# Designing a minibinder for an AlpA family regulator

The target is an AlpA family transcriptional regulator from Citricoccus muralis, or possibly one domain of it: MEEDQLYRPGPTAEYLGSTVNTLAYWRYVGQGPAFIKIGRNVSYRGSDVKAWLQAQTRTRTGEHASA

The starting binder has 94 residues: SLEEIKRRLEEIEANIPEESIEPALETLEEIERALKAPGLSDSEKMILFNLMMRTISALLKMAKKYGPRVKGIKEKAQDFFGEEDIEVPDANNN

The site has an aromatic helical face around the target's Y25 and Y28, and a positively charged region formed by its R8, K37 and R40. The binder's third helix covers the tyrosines, while its fourth helix and the following loop meet the charges.

Every structure and change in binding here is computed, not measured. Each design makes replacements in the baseline, the best binder so far, and they are carried forward only if it ranks higher. Residues are the binder's unless identified as the target's.

## 1. M46R + E83Q

Problem: What does M46R + E83Q do to predicted affinity?

Solution: It leaves it about the same. In the baseline, M46 rests against target Y25, and loop residue E83 forms a salt bridge with target R8. Glutamine gives up that charge, but the new pose is too uncertain to show the consequences.

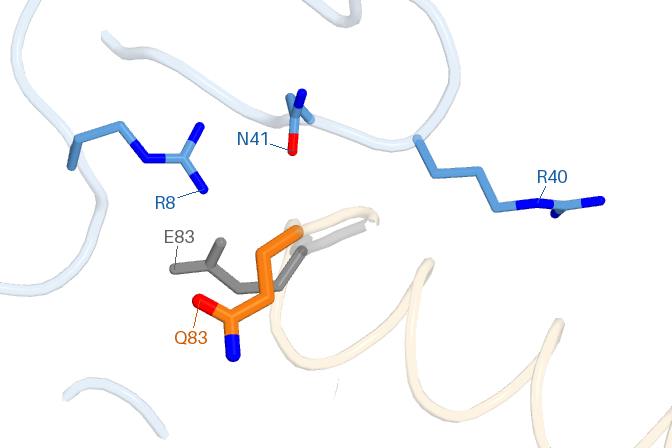
E83Q near target R8, R40 and N41, with the old side chain gray, the new one orange and target residues blue. Throughout, dashed lines are the polar contacts of just the one model drawn; the text goes by what most predictions agree on, which may be fewer bonds.

## 2. K45R + F49L

Problem: Should K45R + F49L be avoided?

Solution: Yes, predicted binding drops. In helix 3, K45 lies against target Y25, and F49 against target A24, Y25 and Y28. Leucine may cover this face less fully than an aromatic ring, though no reliable pose emerges.

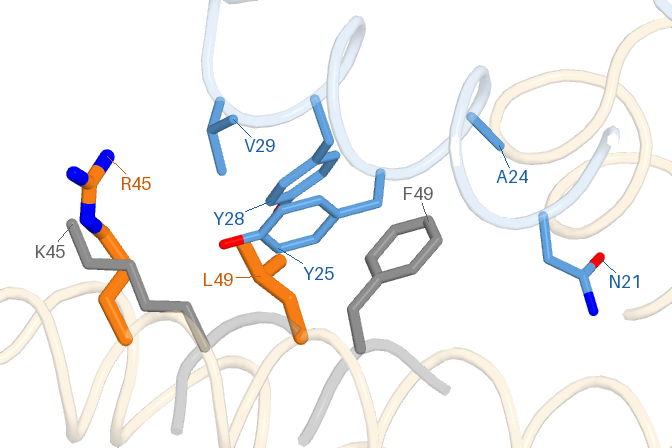
F49L and K45R near target A24, Y25 and Y28.

## 3. K45R + F49A + E84D

Problem: What is the expected effect of K45R + F49A + E84D?

Solution: It is expected to diminish binding. Alanine removes the ring at 49, and aspartate shortens a loop side chain that lies along target R40 and N41. Either could cost packing, but the variant cannot be placed confidently.

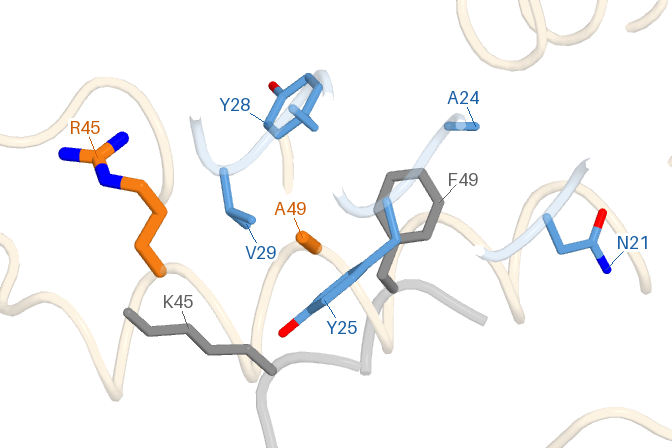
F49A and K45R beside target A24, Y25 and Y28.

## 4. N50P + E75D

Problem: Is N50P + E75D better, worse or the same as the baseline?

Solution: Worse, by prediction, with an uncertain pose. N50 only grazes target N21, but proline lacks a backbone NH and may distort helix 3. In helix 4, E75 packs against target R40, which aspartate may reach less easily.

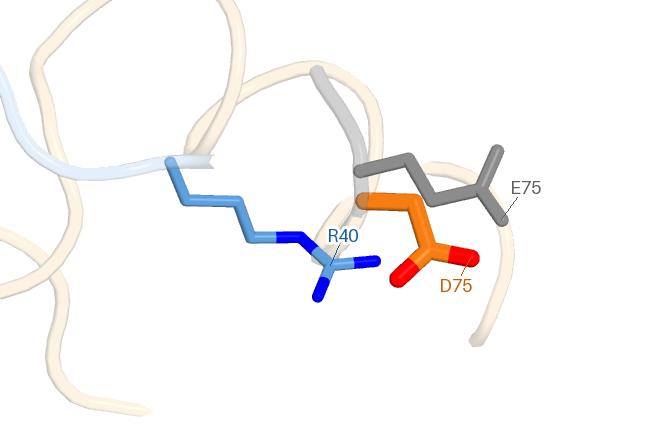
E75D beside target R40.

## 5. F49M + D79E

Problem: How does F49M + D79E affect predicted affinity?

Solution: It reduces it. Methionine trades the flat ring at 49 for a flexible chain. Glutamate keeps the charge of D79, which pairs with target K37 and R40, but moves it outward. Without a dependable pose, either remains a possible cause.

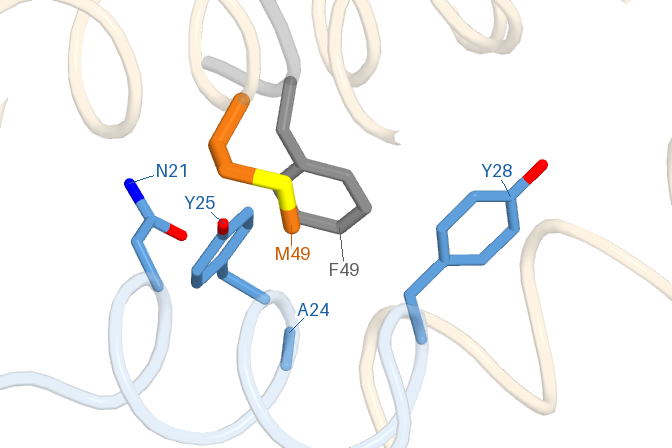
F49M near target N21, A24, Y25 and Y28.

## 6. M46R + F80I

Problem: Should M46R + F80I be avoided?

Solution: No, it boosts predicted binding and becomes the baseline. R46 packs against target Y25 as methionine did. I80, in helix 4, keeps the backbone hydrogen bond to target R27 but loses phenylalanine's contact with target Y28. The backbone bond from D42 to target Y25 also goes, so the contacts do not explain the gain.

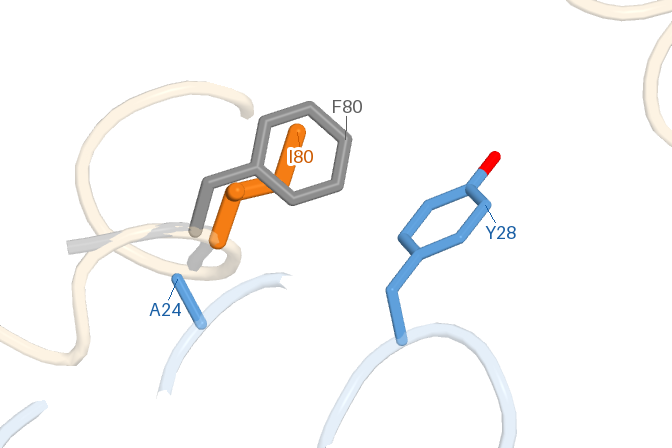
F80I near target A24 and Y28.

## 7. D42E + F81K

Problem: What effect should we expect from D42E + F81K?

Solution: It is expected to enhance binding, and both replacements are kept. In helix 3, D42 hydrogen-bonds to target Y25, while the longer E42 reaches target Q31 as well. K81 preserves the backbone bond to target R27, and I80 now touches target Y28. The extra reach plausibly helps, although neither replacement is tested alone.

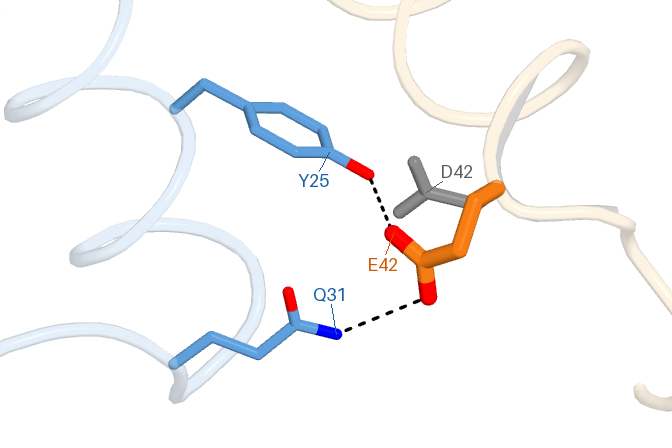
D42E beside target Y25 and Q31.

## 8. K45M + Q78Y

Problem: How does K45M + Q78Y compare with the baseline?

Solution: Its predicted binding is far worse. M45 adds target V29 to the existing contact with target Y25, and Y78 packs against target R40 as glutamine did. New contacts appear nearby, including a salt bridge from E84 to target R8. However, E42 loses its bond to target Y25, G82 its bond to target R8, and E75 its packing against target R40. These losses may outweigh the gains.

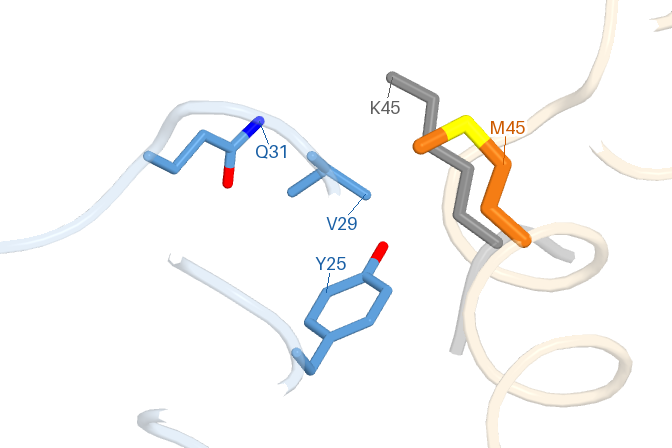
K45M near target Y25, V29 and Q31.

## 9. E32F + E84R

Problem: What happens to predicted affinity with E32F + E84R?

Solution: It falls sharply, and the pose is unresolved. E32, in helix 2, hardly meets target Y28, so a ring there has little existing contact to build on. E84 hydrogen-bonds to target R40 and N41, and arginine in its place may be repelled by the positive surroundings.

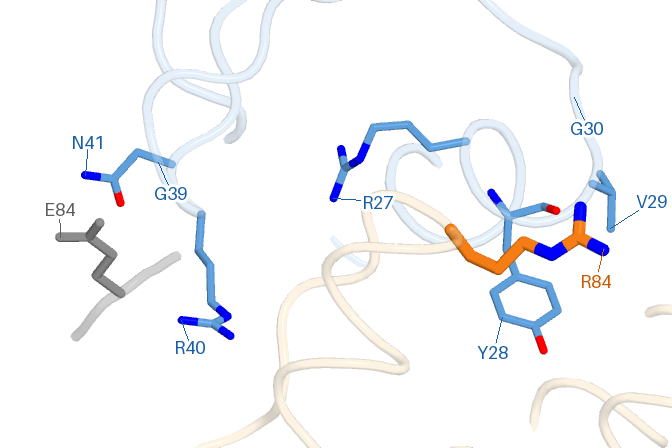
E84R, laid onto the earlier design's pose, near target G39, R40 and N41.

## 10. Q78K + I80V + G82S

Problem: Should Q78K + I80V + G82S be avoided?

Solution: Yes, predicted binding drops steeply. Lysine brings positive charge beside target R40, and valine shortens the side chain touching target Y28. G82 bonds through its backbone to target R8 and V42, possibly in a shape that serine adopts less readily. No trustworthy pose separates these possibilities.

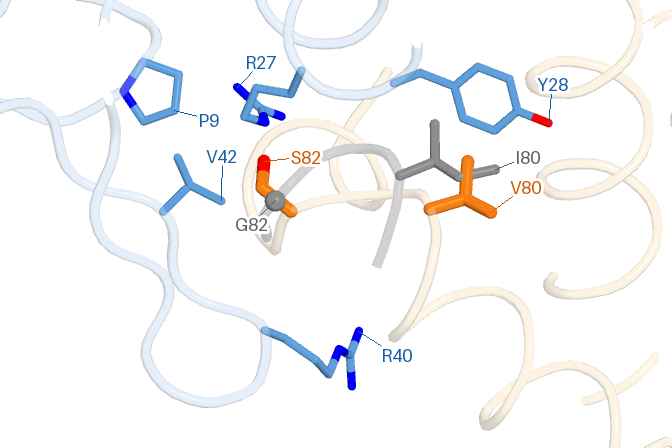
G82S and I80V near target R27, Y28, R40 and V42.

## 11. R69H + K71P + E87D

Problem: What is R69H + K71P + E87D expected to do?

Solution: It is expected to enhance binding, and it becomes the baseline. All three positions sit in loops, with no lasting target contact before or after. Proline might stiffen the approach to helix 4, but the contacts offer no explanation.

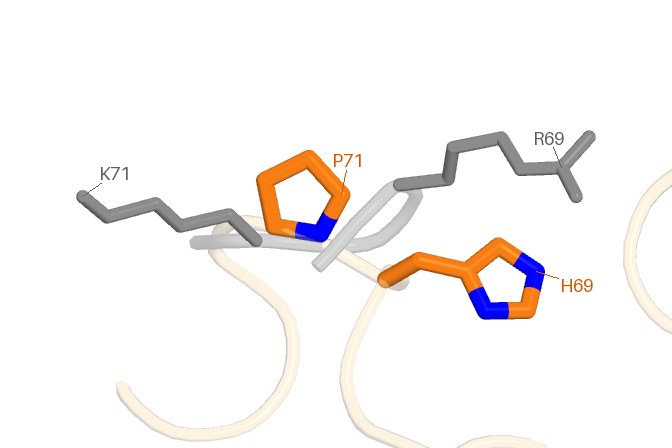
R69H and K71P, with no target residue close enough to draw.

## 12. P17A + T27I

Problem: Is P17A + T27I better, worse or the same as the baseline?

Solution: Better, by prediction, so both are carried forward. Neither loop position 17 nor helix 2 position 27 engages the target steadily in either design. Isoleucine suits a helix better than threonine and might steady the fold, though that is only an inference.

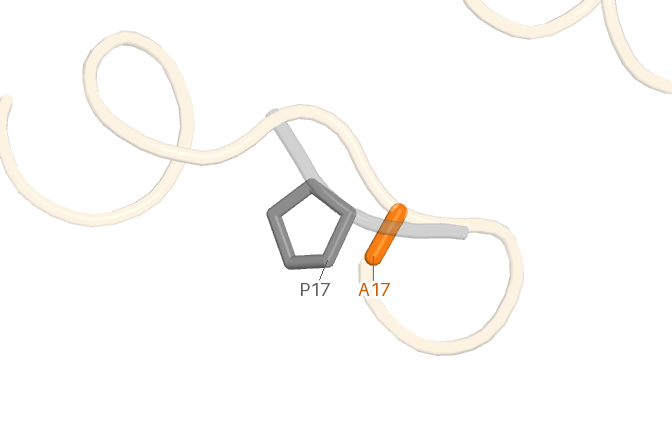
P17A, with no target residue close enough to draw.

## 13. R33K + R46M + E84R

Problem: What does R33K + R46M + E84R do to predicted affinity?

Solution: It reduces it greatly. Position 33, in helix 2, stays clear of the target, and M46 still meets target Y25. R84 keeps the backbone bond to target N41 but loses glutamate's other contacts with target R40 and N41. Although D79 gains a backbone bond to target K37, E42 lets go of target Q31, I80 of target Y28, and E83 of target R8. As in design 9, charge reversal at 84 is a plausible cause.

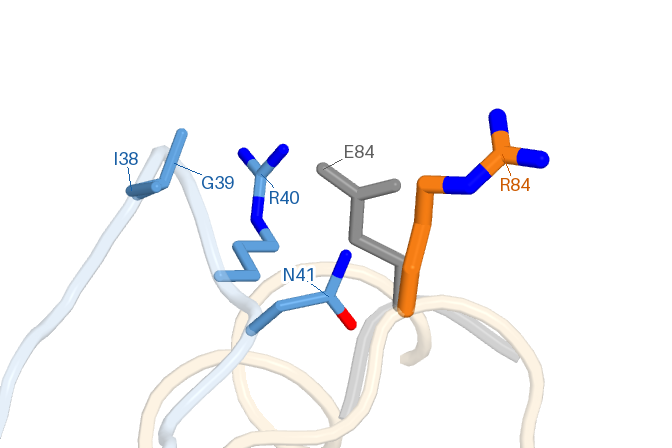
E84R near target I38, G39, R40 and N41.

## 14. K45R + E83G

Problem: Should K45R + E83G be avoided?

Solution: Yes, predicted binding drops heavily. R45 touches target V29 as well as Y25. G83 retains the backbone bond to target R40, but its salt bridge with target R8 passes to E84, which stops packing against target R40. E42 also loses target Q31, and I80 loses target Y28. Glycine may loosen the loop, since lost charge alone fits poorly with the neutral result of design 1.

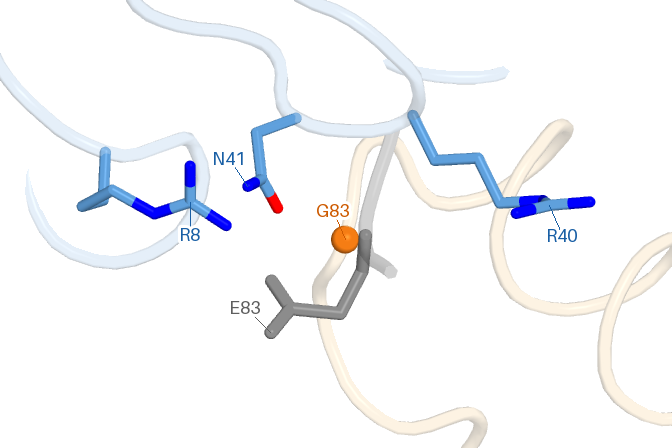
E83G near target R8, R40 and N41.

## 15. N50M + D79K

Problem: What is the expected effect of N50M + D79K?

Solution: It is expected to diminish binding greatly. N50 hydrogen-bonds to target N21 in this baseline, whereas methionine merely brushes target N21 and Y25. K79 replaces the salt bridge to target K37 with a glancing encounter between like charges. The contacts of E42 with target Q31, I80 with target Y28, and E83 with the backbone of target R40 also vanish, suggesting a wider disturbance.

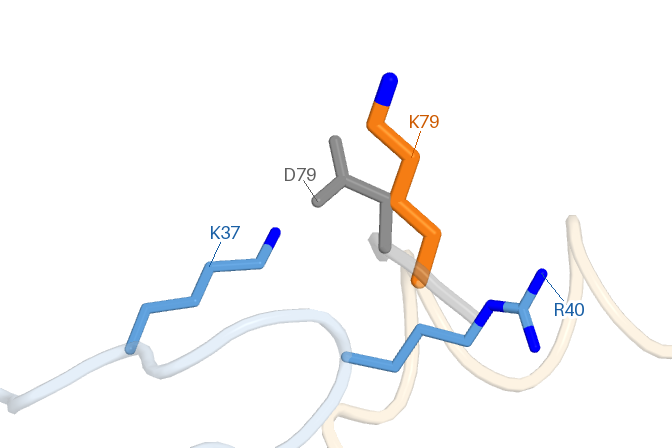
D79K beside target K37 and R40.

## 16. E42G + D79A

Problem: How does E42G + D79A compare with the baseline?

Solution: It is predicted to be far worse, with no reliable pose. Glycine removes the side chain that bonds to target Y25 and Q31, and alanine cannot pair with target K37. The binder probably loses an anchor on each side of the site.

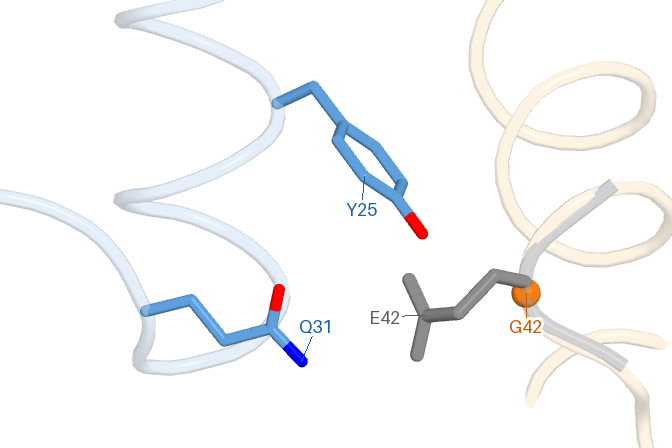
E42G near target Y25 and Q31.

## 17. E42I + F49D + E84V

Problem: How does E42I + F49D + E84V affect predicted affinity?

Solution: It lowers it sharply. Isoleucine and valine cannot make the side-chain hydrogen bonds of E42 and E84, while aspartate puts a charge where F49 covers the target's tyrosines. Each looks like a chemical mismatch, but the pose is too doubtful to confirm any.

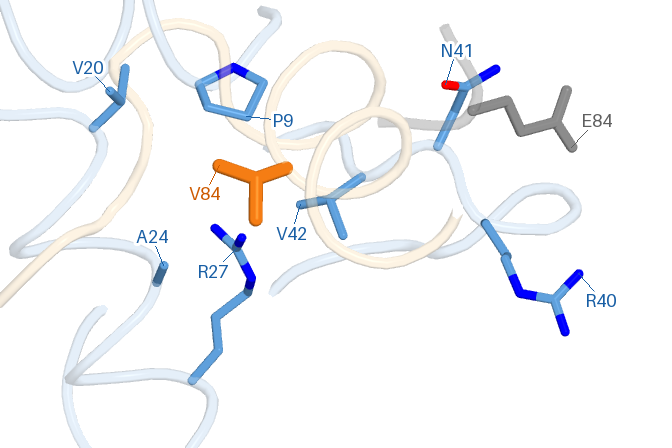
E84V, laid onto the earlier design's pose, near target R40, N41 and V42.

## 18. M52F + M53F + D79V

Problem: Should M52F + M53F + D79V be avoided?

Solution: Yes, predicted binding falls a long way. M52 packs against target Y28 and M53 skims target N21, so rigid rings may crowd this part of helix 3. Valine also removes the charge facing target K37. The variant's placement remains uncertain.

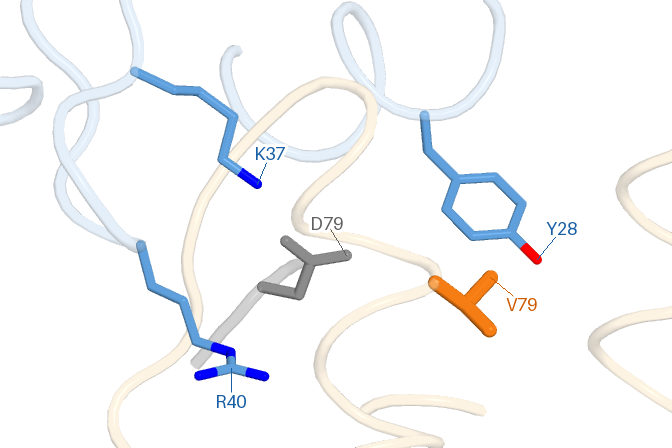
D79V, laid onto the earlier design's pose, near target Y28, K37 and R40.

## What this target wants

Design 12 is the best overall, with a confidently modelled interface and far better predicted binding than the start. It carries P17A + T27I + D42E + M46R + R69H + K71P + F80I + F81K + E87D.

Its sequence is: SLEEIKRRLEEIEANIAEESIEPALEILEEIERALKAPGLSESEKRILFNLMMRTISALLKMAKKYGPHVPGIKEKAQDIKGEEDIDVPDANNN

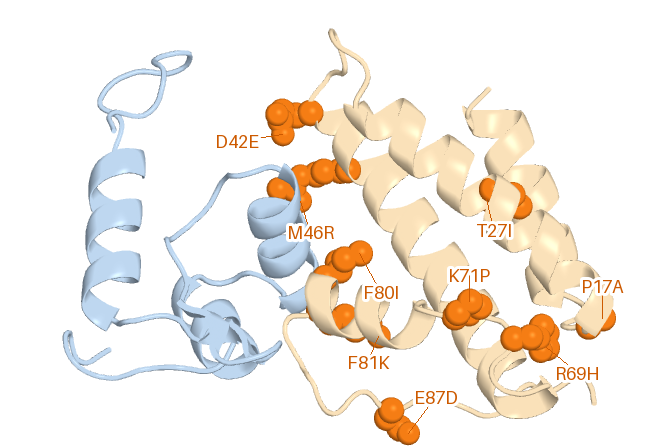
The whole final complex, with the target pale blue, the binder pale orange and side chains that differ from the start as orange spheres.

On the target's aromatic face, the predictions favor a phenylalanine at 49, with L35, M52 and I80 supplying nonpolar packing against target Y28. The long chains of K45 and R46 lie along target Y25. Polar groups secure the edges, with E42 reaching target Y25 and Q31, and N50 meeting target N21.

In the positive region, they favor acidic side chains: D79 for target K37, E83 for target R8, and E75 and E84 around target R40. Q78 adds packing, and the backbone from 80 through 84, including G82, supplies hydrogen bonds. Replacements away from the interface can also improve predicted binding.

The predictions argue against positive charge at 78, 79 or 84, stripping the acid from 42 or 79, and replacing F49 or K45. Because every design combines replacements, these are patterns across designs and do not establish the effect of any single residue.